Side-chain changes in a nanobody against a YbjN domain protein

A glutamate sits beside a hydrophobic stripe of isoleucine, valine and leucine on one helix of the target, a YbjN domain-containing protein from Myxococcota. The starting nanobody was modelled across this helix and the neighbouring loops. All structures and binding effects here came from computation, not laboratory measurement.

Target sequence: MRDGAAAWEIRGVLDEIIRSAAQLLDAPVQKEGDSWFIDVWVFLDPHDESVEPRRQIVQLFGGESGDLLYLSSTIGPYEEGMALADMLRGMVGALHCSLHLAKGPDGAESLRVASAIETDDLDPERLSKRVREVAVFADRFEADLFGRDVDVR

Starting nanobody: QVQLVETGGGLVQAGGSLRLSCAASGNTFSRYNIGWFRQAPGKQRELVAAILVSGYTYYADSVKGRFTISRDNTKGSVYLQMNSLKPEDTAVYYCAASRSLLGEGNIDYWGRGTQVTVSS

In silico complex, binder last:
């Protein structure tokens, strides 16, 4: 039996889960290439309307082995002298994500918050919680390092 | 190491119902996502319904509201209840098991298939 038709149909199941998770977050989602991008609103103080919420993009993509879904969100460009030790201390409360230093296609390094979830654990509610955790930590560090005027994808 | 056996196919009149069963040999059935695929003559095989390890269920648009997938991990079985059947549902139905959802033809095991024929 040939597996070609199964490939596109399995993508449909994952696509539906990711889109459902985005809907639970009230967040738009776009697929570009092999990745999905969820545009999450992060509310710093939901009880103070004078504090504007911020947007944080979370990228989702599959791992090579097919058993993990990765999540990544950019904090900002890396520069020598950044307070990395303070950021590492700030990660103590992170339950399901970690801090990464990564190179983009242009070779420039960026700081990211990243996570992974096993595909046999996926459902929209669990995924939406993981997306929010990644977004909240990435936004927090972005504000800490670059102030509230910097919005880097 | 895992064999999947489909049962419950047959001939039924339009508007009727069938219940397909997929039974697995082996002791790890509960760790697999299970899908029902179908292939009509001259058509590509398509995913009809899936039930994930997490319990999440997926249905193709063409069968939503008519088909229901369920699993019984105690019996090592997955069921497809097919209601309000139409002639266009005529196909060979295959049970498939996979550890992955990442869209790359990651089906680990296929059943041999069971014929469903819906007469008008």
């Amino acid at each position: 039996m040939r597996d070609g038709a199964a490939a596109w149909e399995i993508r449909g199941v994952l696509d539906e889960i990711i889109r459902s998770a985005a809907q639970l977050l009230d967040a738009p989602v776009q697929k570009e290439g092999d990745s999905w991008f969820i545009d999450v609103w992060v509310f710093l103080d939901p009880h103070d309307e004078s504090v504007e919420p911020r947007r944080q993009i979370v990228q989702l993509f599959g791992g090579e082995s097919g058993d993990l879904l990765y999540l990544s969100s950019t904090i900002g460009p890396y520069e020598e002298g950044m307070a990395l030790a303070d950021m590492l201390r700030g990660m103590v409360g992170a339950l399901h994500c970690s801090l990464h230093l990564a190179k983009g296609p242009d070779g420039a390094e960026s700081l990211r918050v990243a996570s992974a979830i096993e595909t046999d654990d996926l459902d929209p509610e669990r995924l939406s919680k993981r997306v929010r955790e990644v977004a909240v930590f990435a936004d927090r560090f972005e504000a800490d390092l670059f102030g509230r005027d910097v919005d880097v994808r | 190491q895992v064999q999947l056996v489909e049962t419950g196919g047959g001939l039924v009149q339009a508007g009727g119902s069938l219940r397909l069963s997929c039974a697995a040999s082996g002791n790890t059935f509960s760790r697999y996502n299970i899908g029902w695929f179908r292939q009509a003559p001259g058509k590509q095989r398509e995913l009809v319904a899936a039930i994930l390890v997490s319990g999440y269920t997926y249905y193709a648009d063409s069968v939503k509201g008519r088909f229901t997938i369920s699993r019984d991990n105690t019996k090592g079985s997955v069921y497809l209840q097919m209601n309000s059947l139409k002639p266009e549902d005529t196909a060979v139905y295959y049970c498939a098991a996979s550890r992955s959802l990442l869209g790359e033809g990651n089906i680990d095991y296929w059943g041999r298939g069971t014929q469903v024929t819906v007469s008008s």

Numbering is sequential along each chain, with no antibody scheme applied. Every change was made in the binder and compared with the parent sequence, meaning the best design up to that point.

The first design was L52G in CDR2, where the leucine rested against target Val13. The change sharply decreased predicted affinity. No reliable pose emerged, perhaps because glycine removed hydrophobic surface and loosened the backbone.

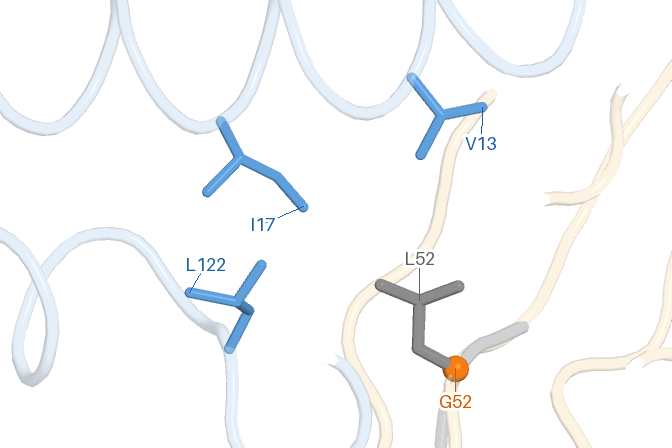
L52G overlaid on the parent pose near Val13, Ile17 and Leu122, with the old side chain gray, the new one orange and target residues blue. Throughout, dashed lines are the polar contacts of just the one model drawn; the text goes by what most predictions agree on, which may be fewer bonds.

L52F replaced the same leucine with an aromatic ring. Predicted binding dropped steeply, again without a dependable pose. Together with the glycine result, this suggested that size and shape mattered here.

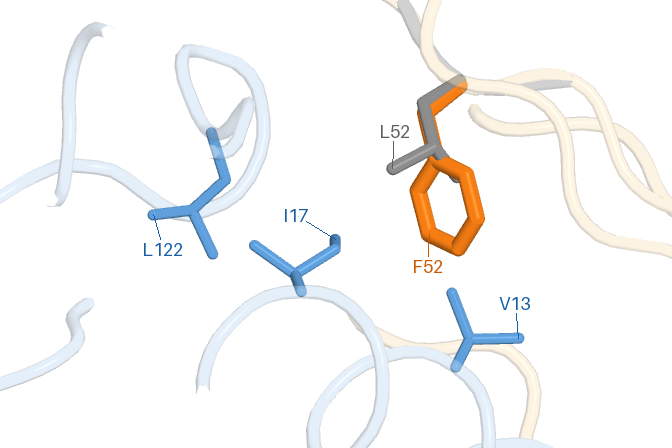
L52F overlaid on the parent pose near target Val13, Ile17 and Leu122.

N106D changed a CDR3 asparagine that grazed target Gly66. In terms of predicted binding, it was neither a gain nor a loss, and Asn106 stayed. The aspartate only brushed target Arg2, Asp3 and Ala7, as might be expected of a peripheral position.

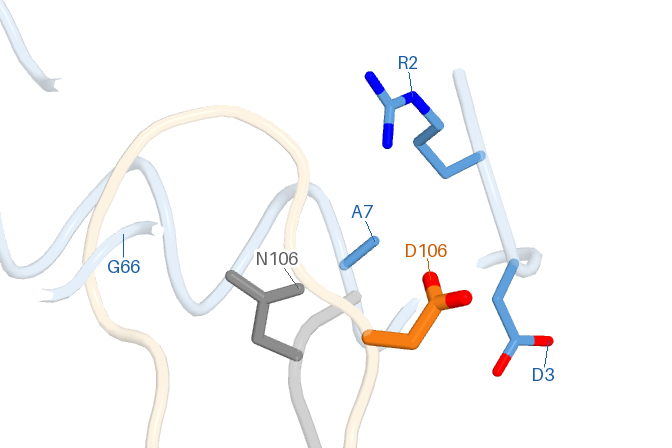
N106D with target Arg2, Asp3, Ala7 and Gly66.

Y56I replaced a CDR2 tyrosine that hydrogen-bonded to target Glu16 and lay against Ile17 and Pro124. It was a major setback for modelled binding. The complex could not be placed with confidence, plausibly because isoleucine lacks both the ring and the hydroxyl.

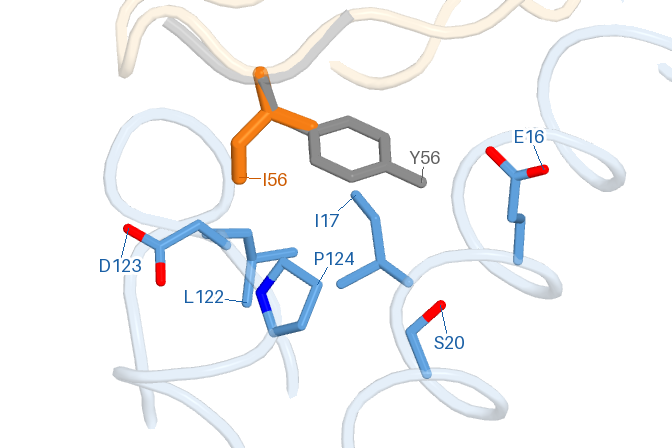
Y56I overlaid on the parent pose near target Glu16, Ile17 and Pro124.

G103M added a long side chain to a CDR3 glycine in light contact with target Arg11. The change greatly decreased computed affinity. There was no trustworthy pose to inspect, but methionine may have been too bulky so near the helix.

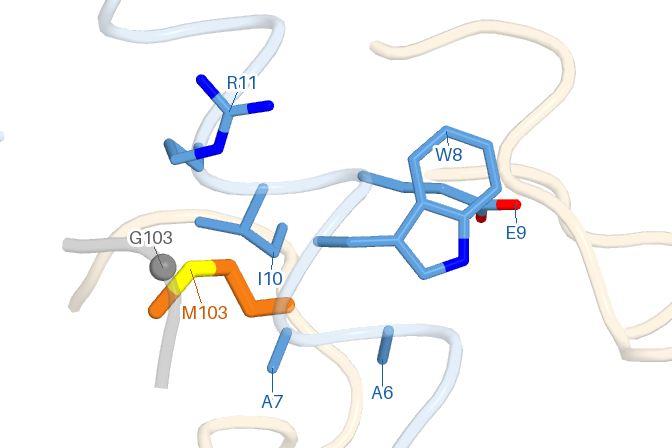
G103M overlaid on the parent pose near target Ala7, Ile10 and Arg11.

S98L changed a CDR3 serine with no consistent target contact. Predicted binding rose, and Leu98 entered the parent sequence. The leucine just reached target Ile10, while binder Leu52 left Val13 and binder Arg99 lost its salt bridge to Asp120. These contacts hardly explained the gain, though leucine may have helped shape the loop.

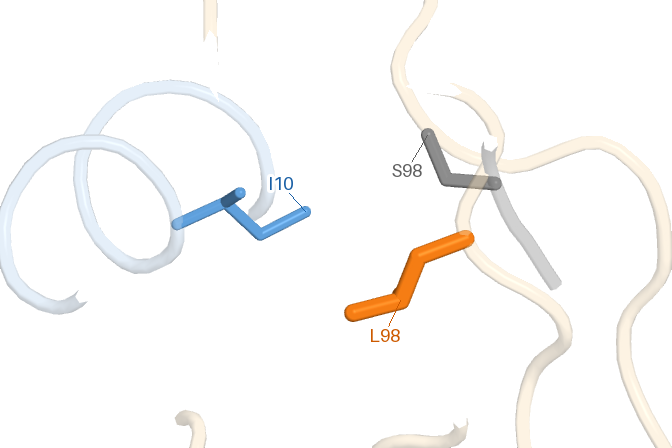
S98L with target Ile10.

R31K swapped a CDR1 arginine that had no lasting contact with the target. Modelled binding was about level with the parent's, so Arg31 remained. The lysine found no partner either and kept the same charge.

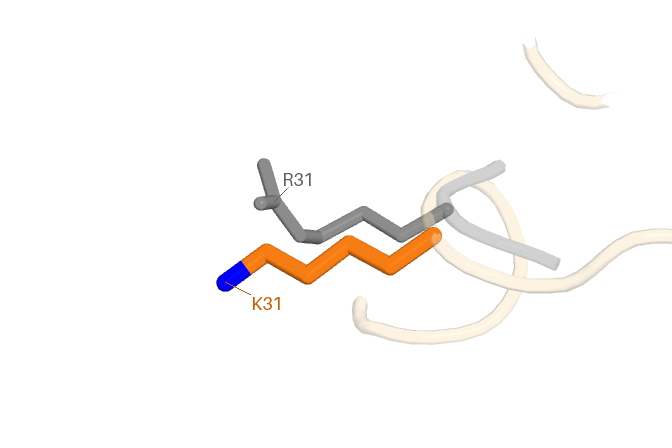
R31K, with no target residue close enough to draw.

N33I replaced a CDR1 asparagine that skimmed target Thr119 and Asp120. It was an improvement for predicted binding and was carried forward. The isoleucine packed against Asp120, and CDR2 engaged the same loop: Leu52 met target Leu122, Val53 formed a backbone-to-backbone hydrogen bond with Asp120, and Ser54 gained a backbone hydrogen bond to Asp121. Better seating of CDR2 probably outweighed the loss of binder Ile107's contact with Ile10.

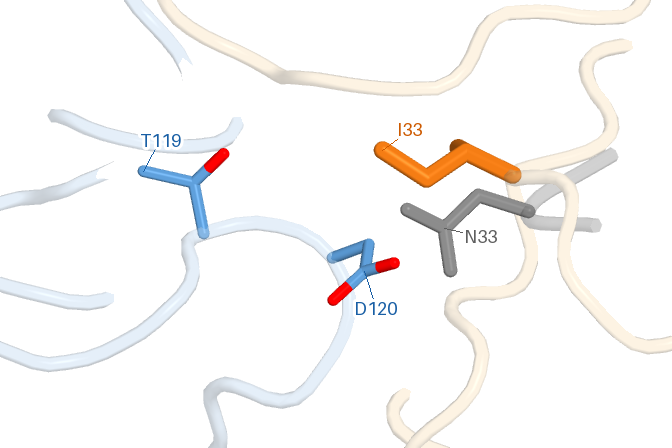
N33I with target Thr119 and Asp120.

L101T altered a CDR3 leucine nestled among target Ile10, Val13, Leu14 and Thr119, with a backbone hydrogen bond to Thr119. The change heavily reduced predicted affinity. No convincing pose was found, and the shorter, more polar threonine presumably could not fill this hydrophobic patch.

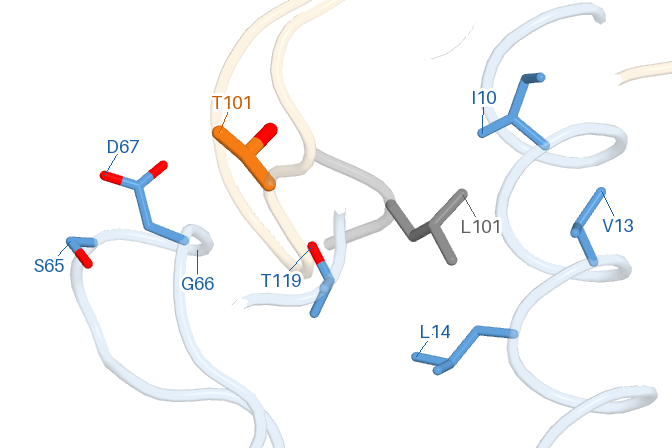
L101T overlaid on the parent pose near target Ile10, Val13, Leu14 and Thr119.

Y58L replaced a CDR2 tyrosine lying over target Val13 and Glu16. Computed binding fell a long way. The leucine kept those contacts and added Ile17, but binder Tyr56 lost its hydrogen bond to Glu16, and Ser54 its backbone bond to Asp121. The ring may have been holding its neighbours in position.

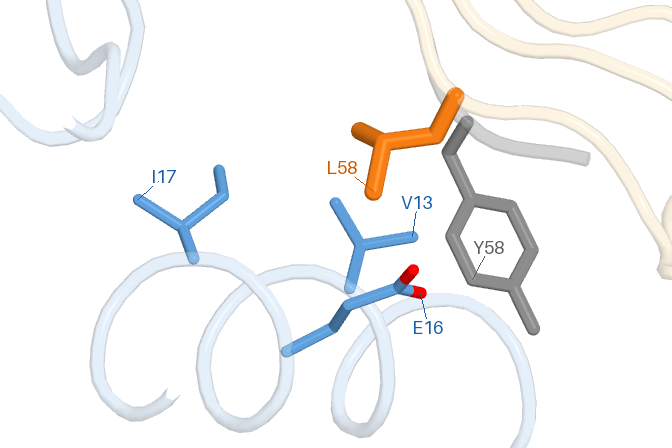
Y58L with target Val13, Glu16 and Ile17.

Y58E put an acid in place of that same tyrosine. For predicted binding, it was a step backward from the parent sequence. The glutamate still touched target Val13 and Glu16, bringing like charges together. Binder Leu102 gained a backbone hydrogen bond to Arg11, but Leu101 left Val13 and the Tyr56 bond to Glu16 broke again. Since neutral leucine had fared worse, the missing ring seemed a likelier explanation than repulsion alone.

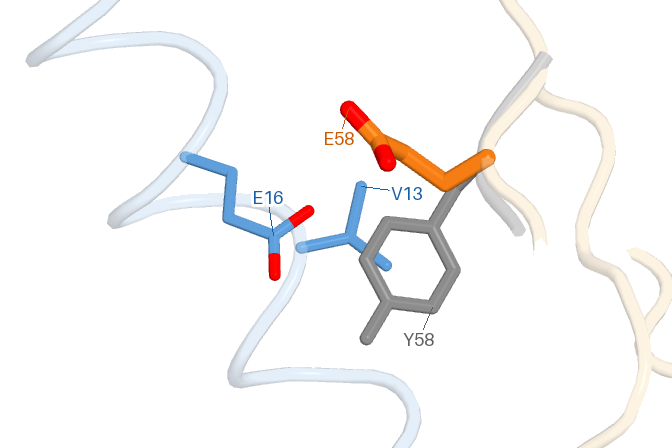
Y58E with target Val13 and Glu16.

Y56M changed the tyrosine that bonded to target Glu16 and now lay against Ile17, Asp123 and Pro124. It was a severe setback for expected binding. Methionine preserved the packing but not the hydrogen bond, and binder Ile33, Leu52 and Val53 lost contacts with Asp120 or Leu122. As with isoleucine, hydrophobicity alone appeared insufficient.

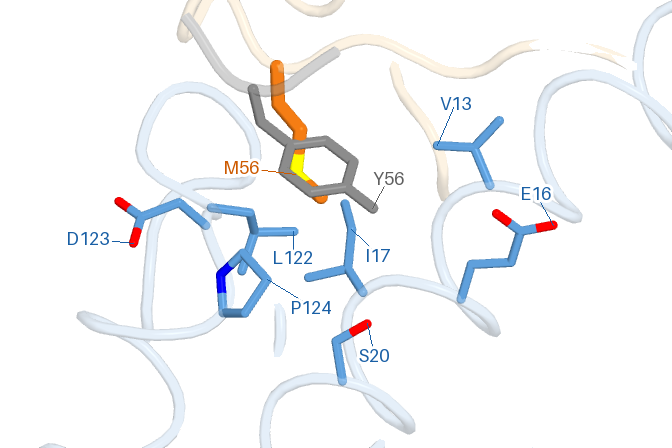
Y56M with target Glu16, Ile17, Asp123 and Pro124.

I33E replaced the isoleucine resting on target Asp120. The change decreased modelled affinity. The glutamate only grazed target Ile10, and the CDR2 contacts that had arrived with N33I disappeared. An acid was probably a poor neighbour for this aspartate-rich loop.

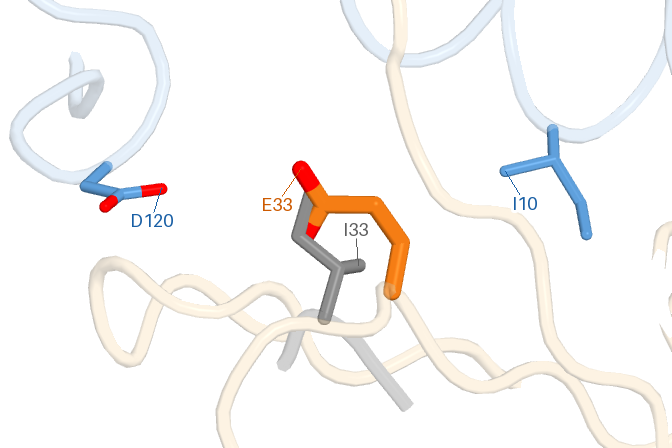
I33E with target Ile10 and Asp120.

L52F was tried again in the current parent, where the leucine touched target Leu122. Predicted binding dropped sharply. This time a pose formed, with the ring against target Val13, Ile17 and Asp120, but the hydrogen bonds from binder Tyr56 to Glu16 and Ser100 to Thr119 were gone, as was Leu101's contact with Val13. The ring apparently made room by disturbing its neighbours.

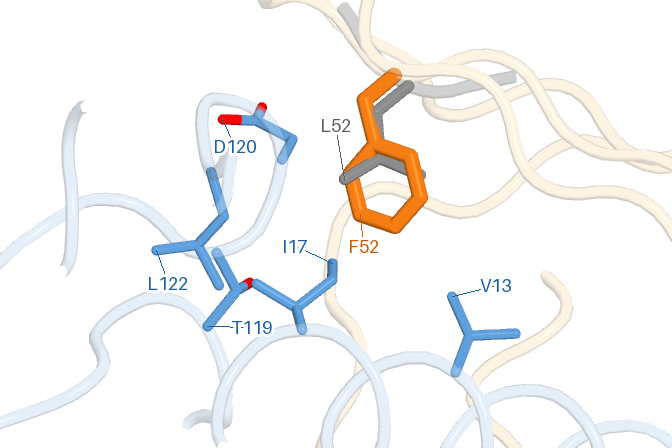
L52F with target Val13, Ile17, Asp120 and Leu122.

G103S changed the CDR3 glycine, whose backbone by then hydrogen-bonded to target Arg11. In predicted binding, it improved on the parent sequence, and Ser103 was kept. The serine made only light contact with target Ala7, Arg11 and Gly66, which did not account for the gain. It may have steadied the loop while being small enough to fit where methionine had not.

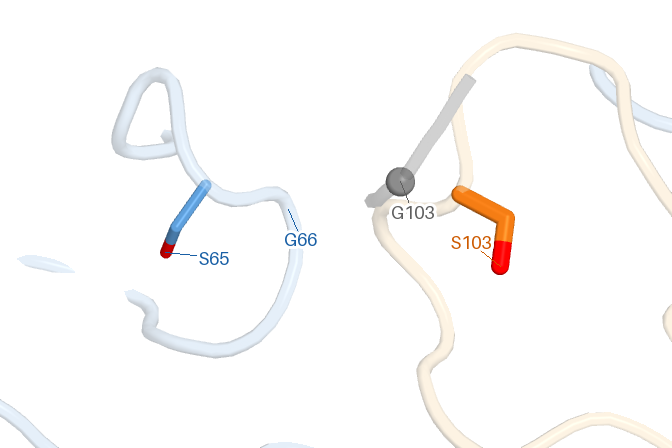
G103S with target Ser65 and Gly66.

L101F enlarged the leucine that sat among target Ile10, Val13, Leu14 and Thr119. It was a large setback for computed binding. Phenylalanine kept the helix contacts but lost both the packing and the backbone hydrogen bond with Thr119. Taken with threonine, this pointed to a space closely matched to leucine.

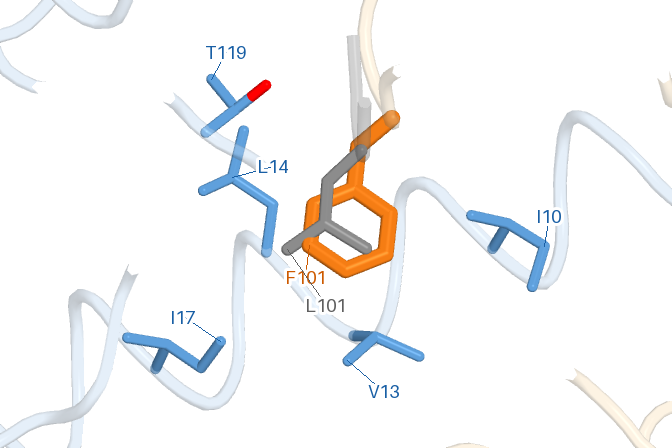
L101F with target Ile10, Val13, Leu14 and Thr119.

S54T added a methyl group to a CDR2 serine that touched target Asp121 and hydrogen-bonded with it and the Leu122 backbone. The change lowered predicted affinity. Threonine kept the Leu122 bond and reached Asp123 and Arg126, but the Asp121 bond was lost, along with binder Val53's backbone pairing with Asp120. The branch probably pushed the two loops out of alignment.

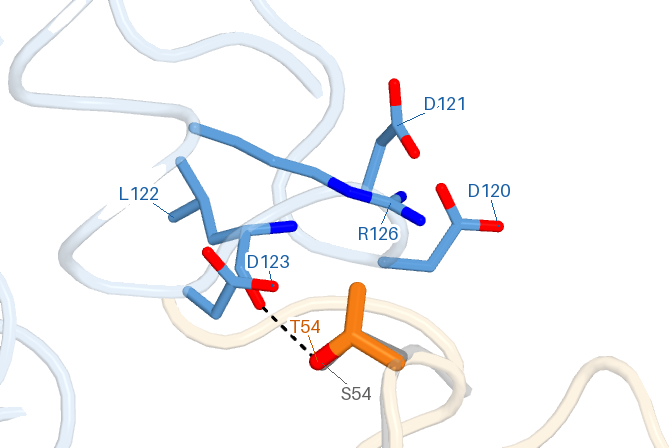
S54T with target Asp120, Asp121, Leu122, Asp123 and Arg126.

E104D shortened a CDR3 glutamate that brushed target Ala7 and Glu64. Modelled binding stayed about level, and Glu104 was retained. The aspartate formed a salt bridge with target Arg11, but such a pair at the rim may gain little over contact with water.

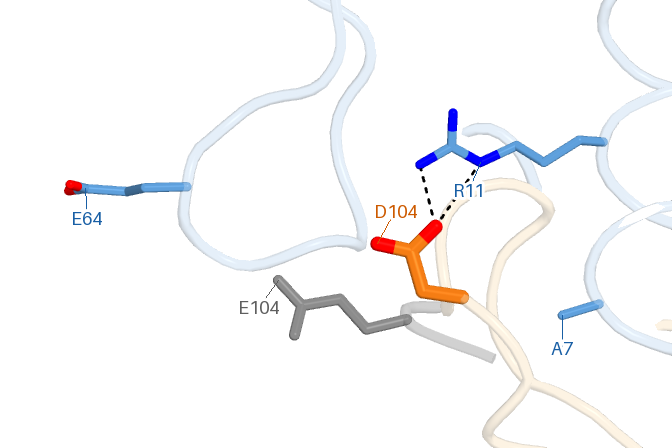
E104D with target Ala7, Arg11 and Glu64.

The best design combined N33I, S98L and G103S. It was predicted to bind far better than the starting nanobody, with a confidently modelled interface.

Final sequence: QVQLVETGGGLVQAGGSLRLSCAASGNTFSRYIIGWFRQAPGKQRELVAAILVSGYTYYADSVKGRFTISRDNTKGSVYLQMNSLKPEDTAVYYCAALRSLLSEGNIDYWGRGTQVTVSS

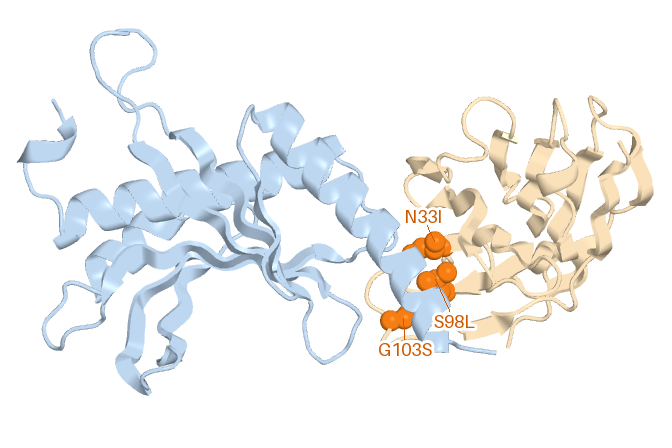
The final complex, with the target pale blue, the binder pale orange and side chains that differ from the start as orange spheres.

On the target's helix, the predictions favored leucine at binder position 101, against Ile10, Val13 and Leu14, and tyrosines at 56 and 58, the first bonding to Glu16 and the second covering Val13. Along the target loop from Asp120 to Leu122, they favored isoleucine at binder position 33, leucine at 52 and an unbranched serine at 54, with Val53 pairing backbones. Leucine at 98 and a small serine at 103 also helped, for less clear reasons. Binder Leu102 lay between target Leu14 and Leu68 but was never varied, and the swaps at 31, 104 and 106 made little difference.

The models disfavored shrinking binder Leu52 or Leu101 or turning either into phenylalanine, giving up either tyrosine ring, adding a long side chain at 103, and placing acids near target Glu16 or Asp120. New contacts generally did not pay when they cost the hydrogen bonds to Glu16 or the loop around Asp120.